The target is a polyketide cyclase/dehydrase/lipid transport protein from Actinomycetes.

Target sequence: MTTTLDVPQSPGQVWAFSSDPMAQKKWDRSVAEVEVTSPEPFGAGSTFRTIGPARRGRPGIVTSYRVAAFEPETHARIEVVESRTLRRAVWEFRFAARGTGTHIEWRIALVPKPRYFFLGPVLRANRAQLVRDMRWFRAALDEEFPP

Starting minibinder sequence: MTIEEALVDMFQNMTEEKRIEMVKQIEEFLEELVKANPGNPIIEKGLKDFKKNKEEIIKDGLLSKNSKAAIKPFYKLFEDPDILKIFIKIILSQ

Predicted structure:
């Protein structure tokens, strides 16, 4: 699943916002807190976890991630640390200069383990969710780095 | 291809025994979704409607209008991007 966005902010500004795990809570409604779980500096091989909002007597959903690629201003790849349901869970973010602004590509791959293959159609049909997240990302980026 | 068309194709190409297994697994995921969203009437109705209709799905593998209507609560629930996001976070957390 791929979606794209052109923004007026420079590749440096976009990278500064996108590469900071603590900035994720500024736009991702599924994230209330972020915890870096690896030694500094943050980059390839780093780990972090996100904690979702608490809901009606239940603690927030915790998910754990590893940074698989961290290429300043061009590319980041985030993978889930472990899953009993998914064979592969990957988020790729690519950035390219476009005029004075930036072209952003978000690519998501969620591949179920063979015994859960019936989840495939549901997981592949997440475009509306991805587009909504990207809209919130743009709003937060504009606030951090006014055009 | 729509989610409905993809699910019909999948169920058509499996045995009744496999359909029983898949329906059980779908129900278990919907139960986890209810637990993660206590008191959400949309999610609770989705599970309830799925439980009422699951035997029709097993029987004909989504061929008839009745069995297609029976699976509709499952995929219609995930057309809401907020519900789908929560579901994805649940499966990632396990």
């Amino acid at each position: 699943m791929t979606t794209t966005l052109d923004v007026p902010q420079s590749p440096g500004q976009v990278w500064a916002f996108s590469s900071d795990p603590m900035a994720q809570k500024k736009w991702d409604r599924s994230v209330a807190e972020v915890e870096v779980t690896s030694p500094e500096p943050f980059g390839a091989g780093s780990t972090f976890r996100t904690i979702g909002p608490a809901r009606r007597g239940r603690p927030g959903i915790v998910t754990s991630y590893r940074v698989a690629a961290f290429e300043p201003e061009t590319h980041a790849r985030i993978e889930v640390v472990e899953s009993r349901t998914l064979r592969r869970a990957v988020w790729e973010f690519r950035f390219a200069a476009r005029g004075t602004g930036t072209h952003i590509e978000w690519r998501i791959a969620l591949v179920p383990k063979p015994r859960y293959f019936f989840l495939g159609p549901v997981l592949r049909a997440n475009r509306a969710q991805l587009v909504r997240d990207m809209r919130w990302f743009r709003a937060a980026l504009d606030e951090e780095f006014p055009p | 291809m729509t989610i409905e068309e993809a699910l019909v194709d999948m169920f058509q190409n499996m045995t009744e025994e496999k359909r029983i297994e898949m329906v059980k697994q779908i129900e278990e995921f919907l139960e986890e979704l209810v637990k993660a969203n206590p008191g959400n009437p949309i999610i609770e109705k989705g599970l309830k409607d799925f439980k009422k209709n699951k035997e029709e799905i097993i029987k004909d593998g989504l061929l008839s209008k009745n069995s297609k209507a029976a699976i509709k609560p499952f995929y219609k629930l995930f057309e809401d991007p907020d519900i789908l996001k929560i579901f994805i976070k649940i499966i990632l957390s396990q």

All structures here are modeled, and every statement about binding is a prediction drawn from those models, not a measurement.

## Candidate 1: position 92

The binder receives phenylalanine in place of Leu92, a helix 5 residue that rests against the target's Val80 and Trp91. Computed binding goes down relative to the parent sequence, the best design so far, so leucine stays.

The ring reaches the target's Thr63, Val80, Leu86, Ala89 and Leu110 but leaves Trp91, and binder Ile88 loses target Leu110. The bulkier side chain may gain its contacts at a neighbor's expense.

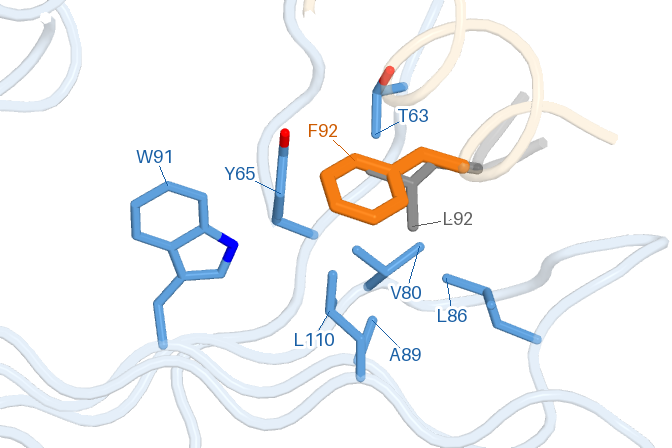
Phenylalanine in place of Leu92 near target Val80, Leu86 and Trp91, with the old side chain gray, the new one orange and target residues blue. Here and below, any dashes link polar atoms that lie close in one sampled model; only those that persist from model to model count as bonds in the text.

## Candidate 2: positions 6 and 92

This candidate combines tryptophan in place of Ala6, which touches target Pro121 from helix 1, with tyrosine in place of Leu92, beside target Val80 and Trp91. The pair is predicted to impair binding severely and is dropped.

The model cannot place this binder reliably, so its contacts are uncertain. Crowding at position 92 would agree with the phenylalanine result, but either large ring could be responsible.

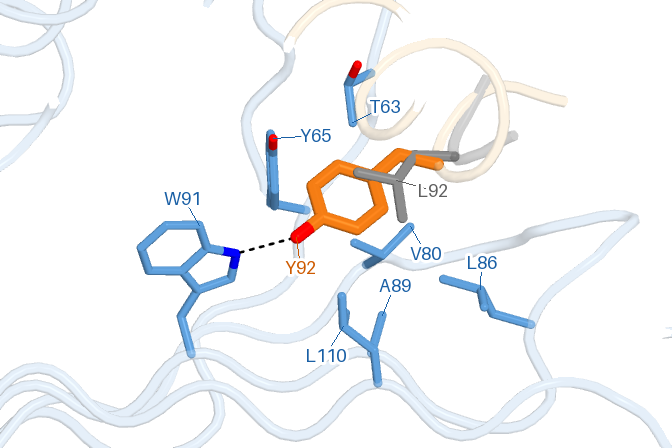
Tyrosine in place of Leu92, shown with target Val80, Leu86 and Trp91.

## Candidate 3: position 85

Helix 5 takes histidine in place of Lys85, which forms salt bridges with the target's Asp28 and Asp133 and lies against its Ser30 and Gln129. The mutation is expected to reduce affinity, and lysine is kept.

Histidine still touches Ser30 and Gln129, adding a hydrogen bond to the latter, but the salt bridges vanish. Shorter and mostly uncharged, it is probably a poor partner for the aspartates.

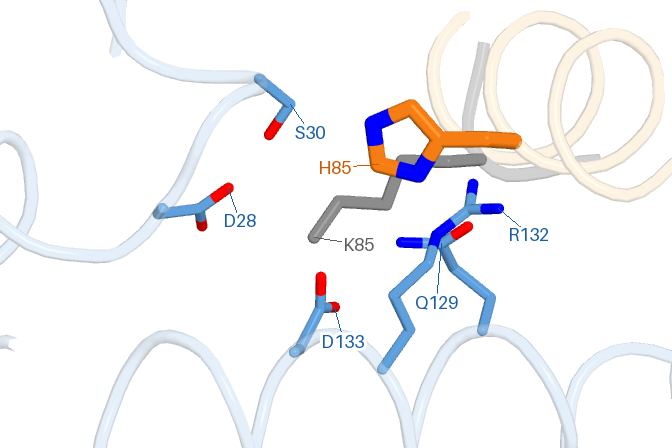
Histidine in place of Lys85, with target Asp28, Ser30, Gln129 and Asp133.

## Candidate 4: positions 36 and 94

Here the binder has glutamine in place of Ala36 in helix 2 and asparagine in place of Gln94 at the C terminus. The alanine only grazes target Arg55 and Arg58, while Gln94 lies against target Arg84 and shares a backbone hydrogen bond with it. Computed binding goes up, making this the new parent sequence.

Gln36 reaches the target's Ile61, Asn94 meets its Glu82, and binder Ser93 takes over the backbone bond to Arg84. The longer side chain at 36 may fill unused space, though the two mutations' contributions cannot be separated.

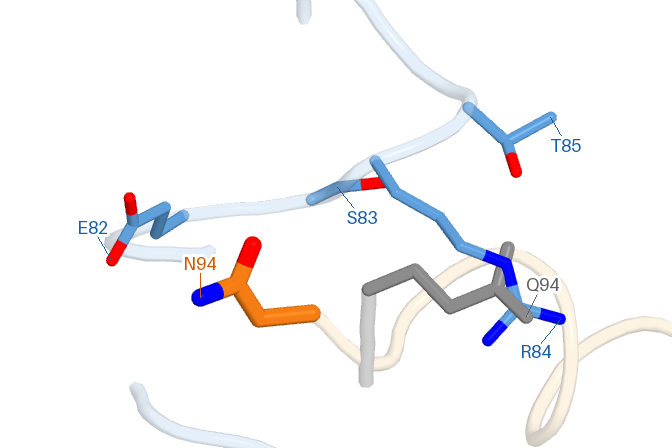
Asparagine in place of Gln94 beside the target loop from Glu82 to Thr85.

## Candidate 5: positions 78 and 89

The mutations are tryptophan in place of Phe78 in helix 4 and arginine in place of Lys89 in helix 5. Phe78 contacts target Val122, while Lys89 touches target Ser30 and Ile61 and hydrogen-bonds to Thr50, Thr63 and Tyr65. Together they are predicted to destabilize the complex, so neither is retained.

Trp78 still meets Val122, and Arg89 keeps lysine's partners while adding a salt bridge to target Asp28 and a hydrogen bond to Ser30. Elsewhere, binder Ile3 and Leu84 lose target Val122 and Asn126, respectively. The larger side chains may shift the fit, but the contacts give no clear explanation.

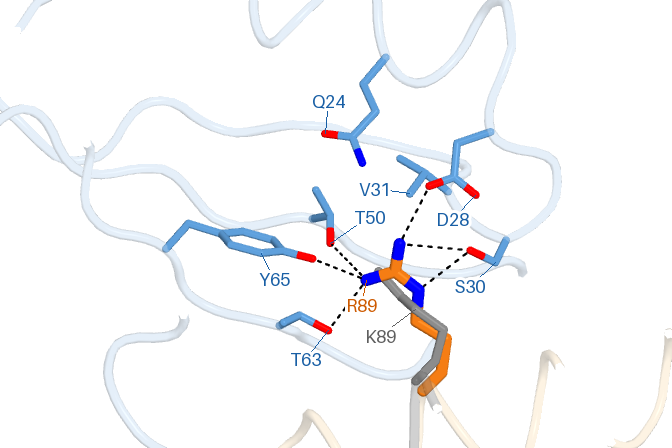
Arginine in place of Lys89 among target Asp28, Ser30, Thr50, Thr63 and Tyr65.

## Candidate 6: positions 6 and 25

Glutamine in place of Ala6, next to target Pro121, comes with leucine in place of Gln25, which lies against target Tyr116 and Phe118 from helix 2. This combination is expected to enhance affinity and becomes the parent sequence.

Gln6 keeps Pro121 and hydrogen-bonds to target Arg124. Leu25 keeps both aromatic partners and also reaches target Arg115. Either could help, since an amide suits arginine and a nonpolar side chain suits aromatic rings.

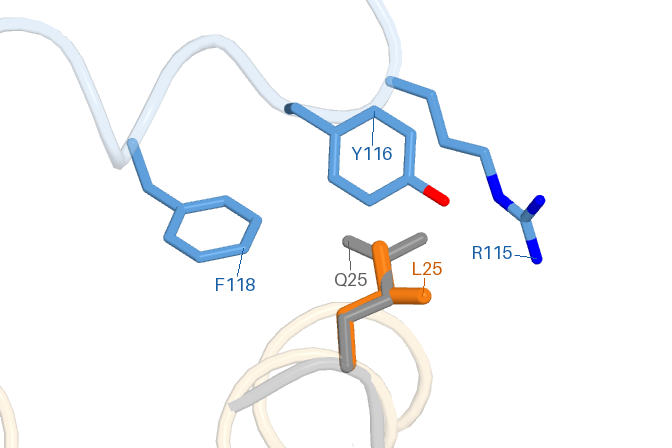
Leucine in place of Gln25, with target Arg115, Tyr116 and Phe118.

## Candidate 7: positions 6 and 32

The binder now carries methionine in place of Gln6 and arginine in place of Glu32. Gln6 contacts target Pro121 and Arg124, and Glu32, in helix 2, forms a salt bridge with target Arg58. Computed binding goes down, leaving the parent sequence unchanged.

Met6 touches Pro121 without the hydrogen bond to Arg124, and Arg32 finds no lasting partner. Both lost polar interactions may matter, and the charge reversal could also repel Arg58.

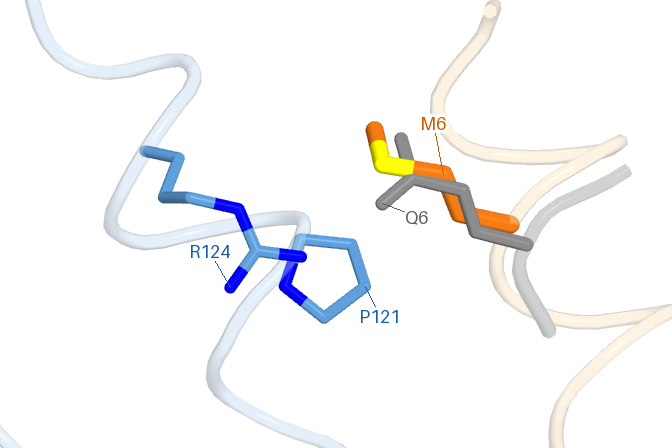
Methionine in place of Gln6 near target Pro121 and Arg124.

## Candidate 8: position 22

Helix 2 receives isoleucine in place of Met22, which sits against the target's Phe117 and Phe118. The mutation is predicted to improve binding and joins the parent sequence.

Isoleucine touches the same rings, so the contacts alone do not explain the gain. Its branched, less flexible side chain may fit more snugly or give up less freedom on binding.

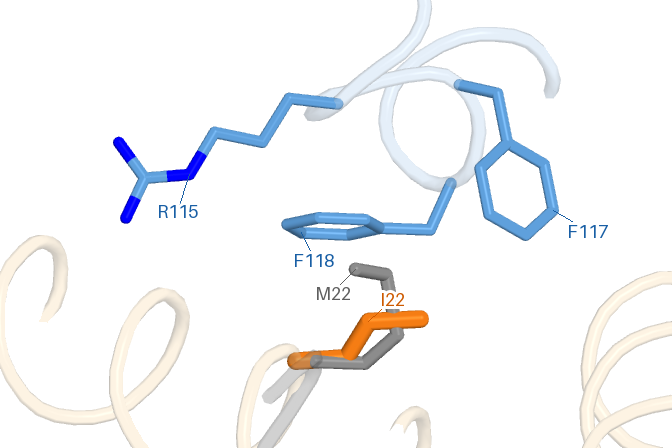
Isoleucine in place of Met22, with target Phe117 and Phe118.

## Candidate 9: position 74

This candidate puts glutamate in place of Phe74, a helix 4 residue nestled against target Phe118, Leu119 and Val122. Computed binding goes down sharply, and phenylalanine stays.

Glutamate makes no persistent target contact. Binder Phe29 also loses target Phe118, and the backbone bond from binder Ser93 to target Arg84 disappears. Replacing a ring with a charge on this hydrophobic surface probably unsettles the wider interface.

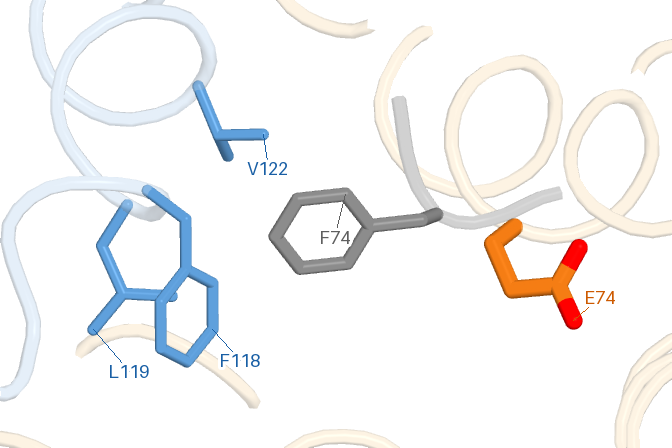
Glutamate in place of Phe74, with target Phe118, Leu119 and Val122.

## Candidate 10: position 85

The binder takes phenylalanine in place of Lys85, the salt-bridge partner of target Asp28 and Asp133. The change is predicted to destabilize the complex and is set aside.

The ring lies against the target's Gln129, Asp133 and Trp136 but cannot pair with a negative charge. As with histidine, new contacts apparently fail to make up for the lost salt bridges.

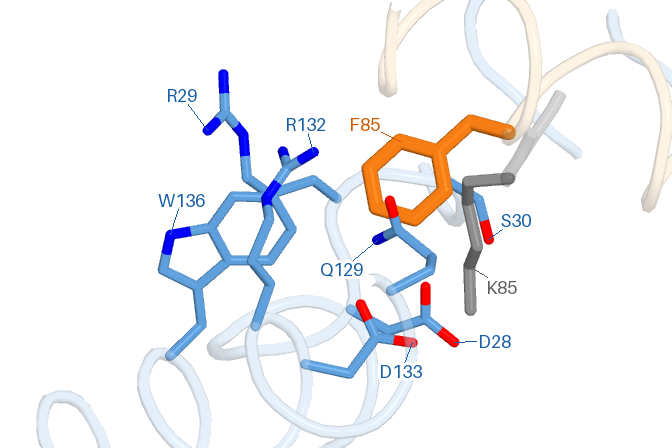
Phenylalanine in place of Lys85 near target Asp28, Gln129, Asp133 and Trp136.

## Candidate 11: position 82

In helix 5, the mutation is glutamate in place of Asp82, which forms a salt bridge with target Arg132. Computed binding is essentially unchanged, and the parent sequence keeps aspartate.

Glutamate preserves the bridge and also rests against the arginine. The negative charge seems to matter more than the side chain's length.

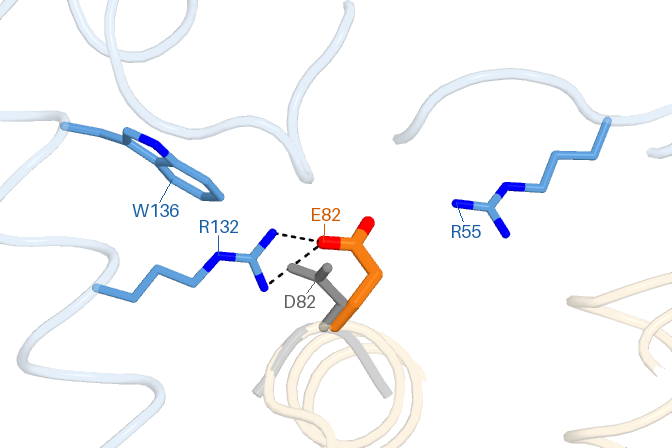
Glutamate in place of Asp82 beside target Arg132.

## Candidate 12: positions 36 and 94

Aspartate in place of Gln36 is paired with histidine in place of Asn94. Gln36 touches target Ile61 and makes a backbone hydrogen bond with target Arg55, while Asn94 contacts target Glu82. The pair is expected to reduce affinity and is not carried forward.

Asp36 trades its predecessor's contacts for a salt bridge to target Arg58. His94 leaves Glu82 and makes a backbone hydrogen bond with target Arg84, while binder Ser93 loses its own. The new interactions appear to be worth less than those they replace.

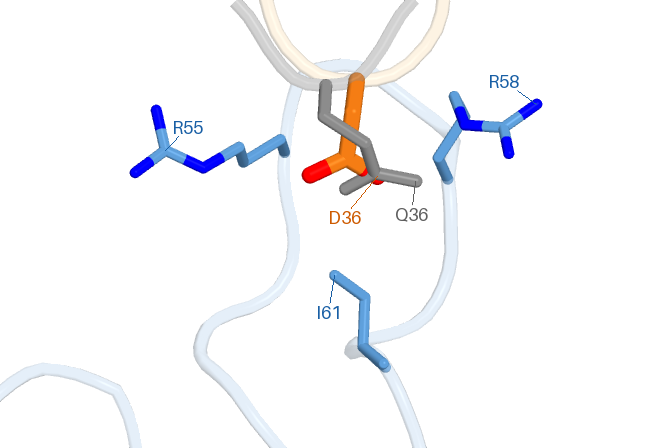
Aspartate in place of Gln36, with target Arg55, Arg58 and Ile61.

## Candidate 13: positions 3 and 94

This candidate has phenylalanine in place of Ile3, which meets target Pro121 and Ala125 from helix 1, and leucine in place of Asn94, next to target Glu82. These mutations are predicted to impair binding, so both are discarded.

Phe3 retains only Pro121. Leu94 leaves Glu82, touching target Thr85 and forming a backbone bond with Arg84, while binder Ile91 loses its backbone bond to target Ser83. A poorer fit at either end of the chain could be the cause.

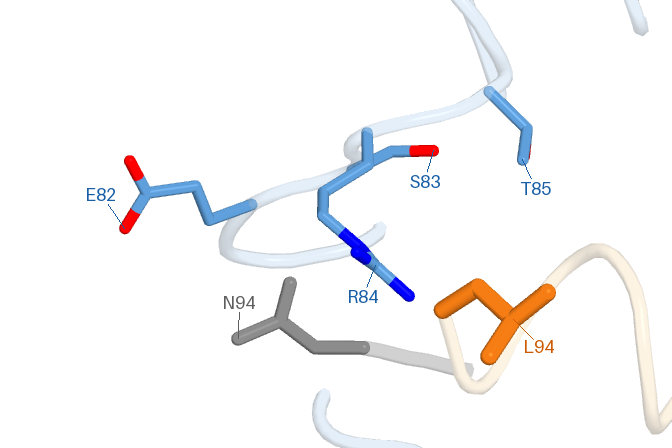
Leucine in place of Asn94, with target Glu82, Ser83, Arg84 and Thr85.

## Candidate 14: positions 36 and 78

Valine in place of Gln36, which contacts target Arg55 and Ile61, accompanies tryptophan in place of Phe78, which contacts target Val122. The pair is expected to reduce affinity greatly, and the parent sequence stands.

Val36 keeps Ile61 but loses the bond to Arg55, and Trp78 stays on Val122. As in candidate 5, which also has Trp78, binder Leu84 loses target Asn126. That casts suspicion on tryptophan without isolating it, and valine's low helix propensity may contribute.

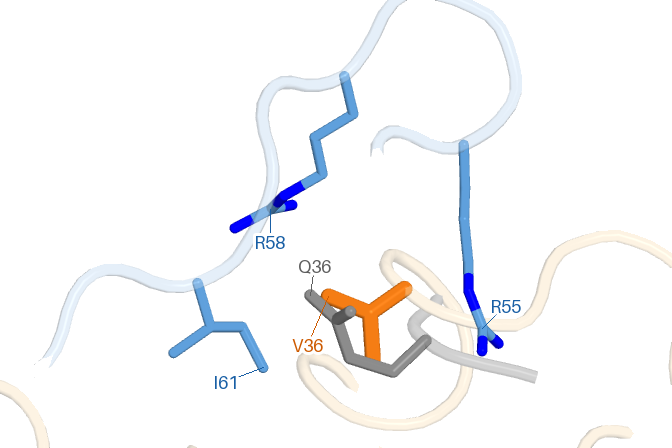
Valine in place of Gln36 near target Arg55, Arg58 and Ile61.

## Candidate 15: position 75

Helix 4 takes arginine in place of Tyr75, which only brushes target Val122. The mutation is predicted to destabilize the complex strongly and is left behind.

Arginine holds no steady contact with the target, and the neighboring binder Phe74 loses target Phe118 and Leu119. Tyrosine may therefore act indirectly, supporting the binder's fold and keeping Phe74 in position.

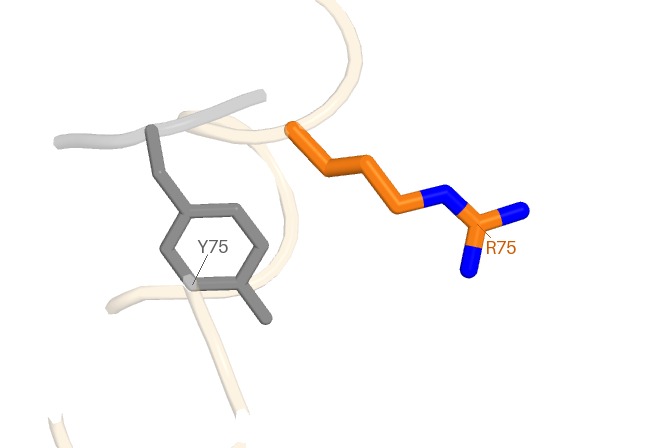
Arginine in place of Tyr75, with the old binder laid onto the new pose and no target residue close enough to draw.

## Candidate 16: position 84

The binder receives phenylalanine in place of Leu84, which lies against target Asn126 and Gln129 from helix 5. Computed binding stays about the same, so leucine remains.

The ring keeps both partners and also reaches target Leu123. The site seems to have room for extra bulk without rewarding it.

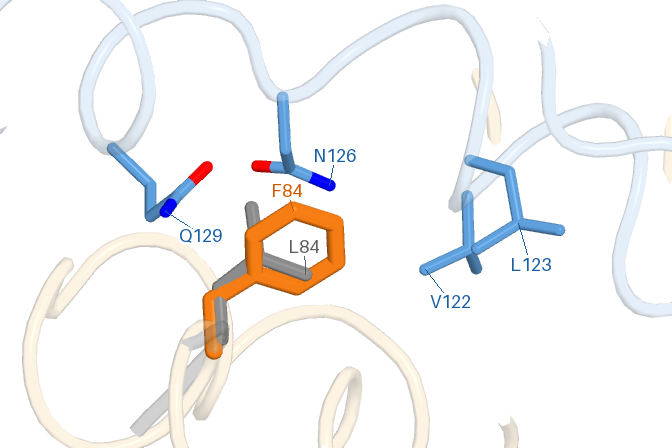
Phenylalanine in place of Leu84, with target Leu123, Asn126 and Gln129.

## The resulting design

The best design is candidate 8, which differs from the start by Gln6, Ile22, Leu25, Gln36 and Asn94. Its computed binding is far stronger than that of the starting sequence, and its interface is modeled with confidence.

Final sequence: MTIEEQLVDMFQNMTEEKRIEIVKLIEEFLEELVKQNPGNPIIEKGLKDFKKNKEEIIKDGLLSKNSKAAIKPFYKLFEDPDILKIFIKIILSN

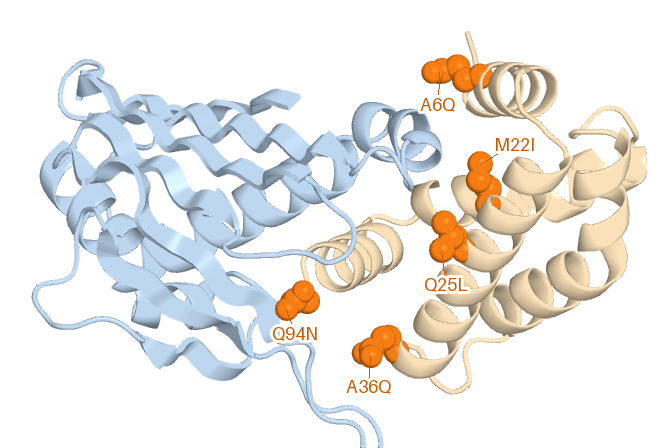
The whole final complex, with the target pale blue, the binder pale orange and side chains that differ from the start as orange spheres.

## What the predictions favor

The predictions favor a hydrophobic surface against the target's Phe117, Phe118, Leu119, Pro121 and Val122. Binder Ile3, Met10, Ile22, Leu25, Phe29, Phe74 and Phe78 supply it, with Tyr75 probably acting as a support. Charged replacements at 74 or 75 are best avoided, and both candidates with tryptophan at 78 fare worse.

On binder helix 5, the models favor lysine at 85 for target Asp28 and Asp133, and either acidic residue at 82 for target Arg132. Lys89 anchors hydrogen bonds to target Thr50, Thr63 and Tyr65. Position 84 accepts leucine or phenylalanine, whereas 92 favors leucine over the aromatic rings tried.

Around the edges, the favored set is binder Gln6 for target Arg124, Glu32 for target Arg58, Gln36 for target Arg55 and Ile61, and Asn94 for target Glu82, although these positions were only tested in paired mutations. Overall, the predictions favor matched charges and well-fitted nonpolar side chains over added bulk that disturbs existing contacts.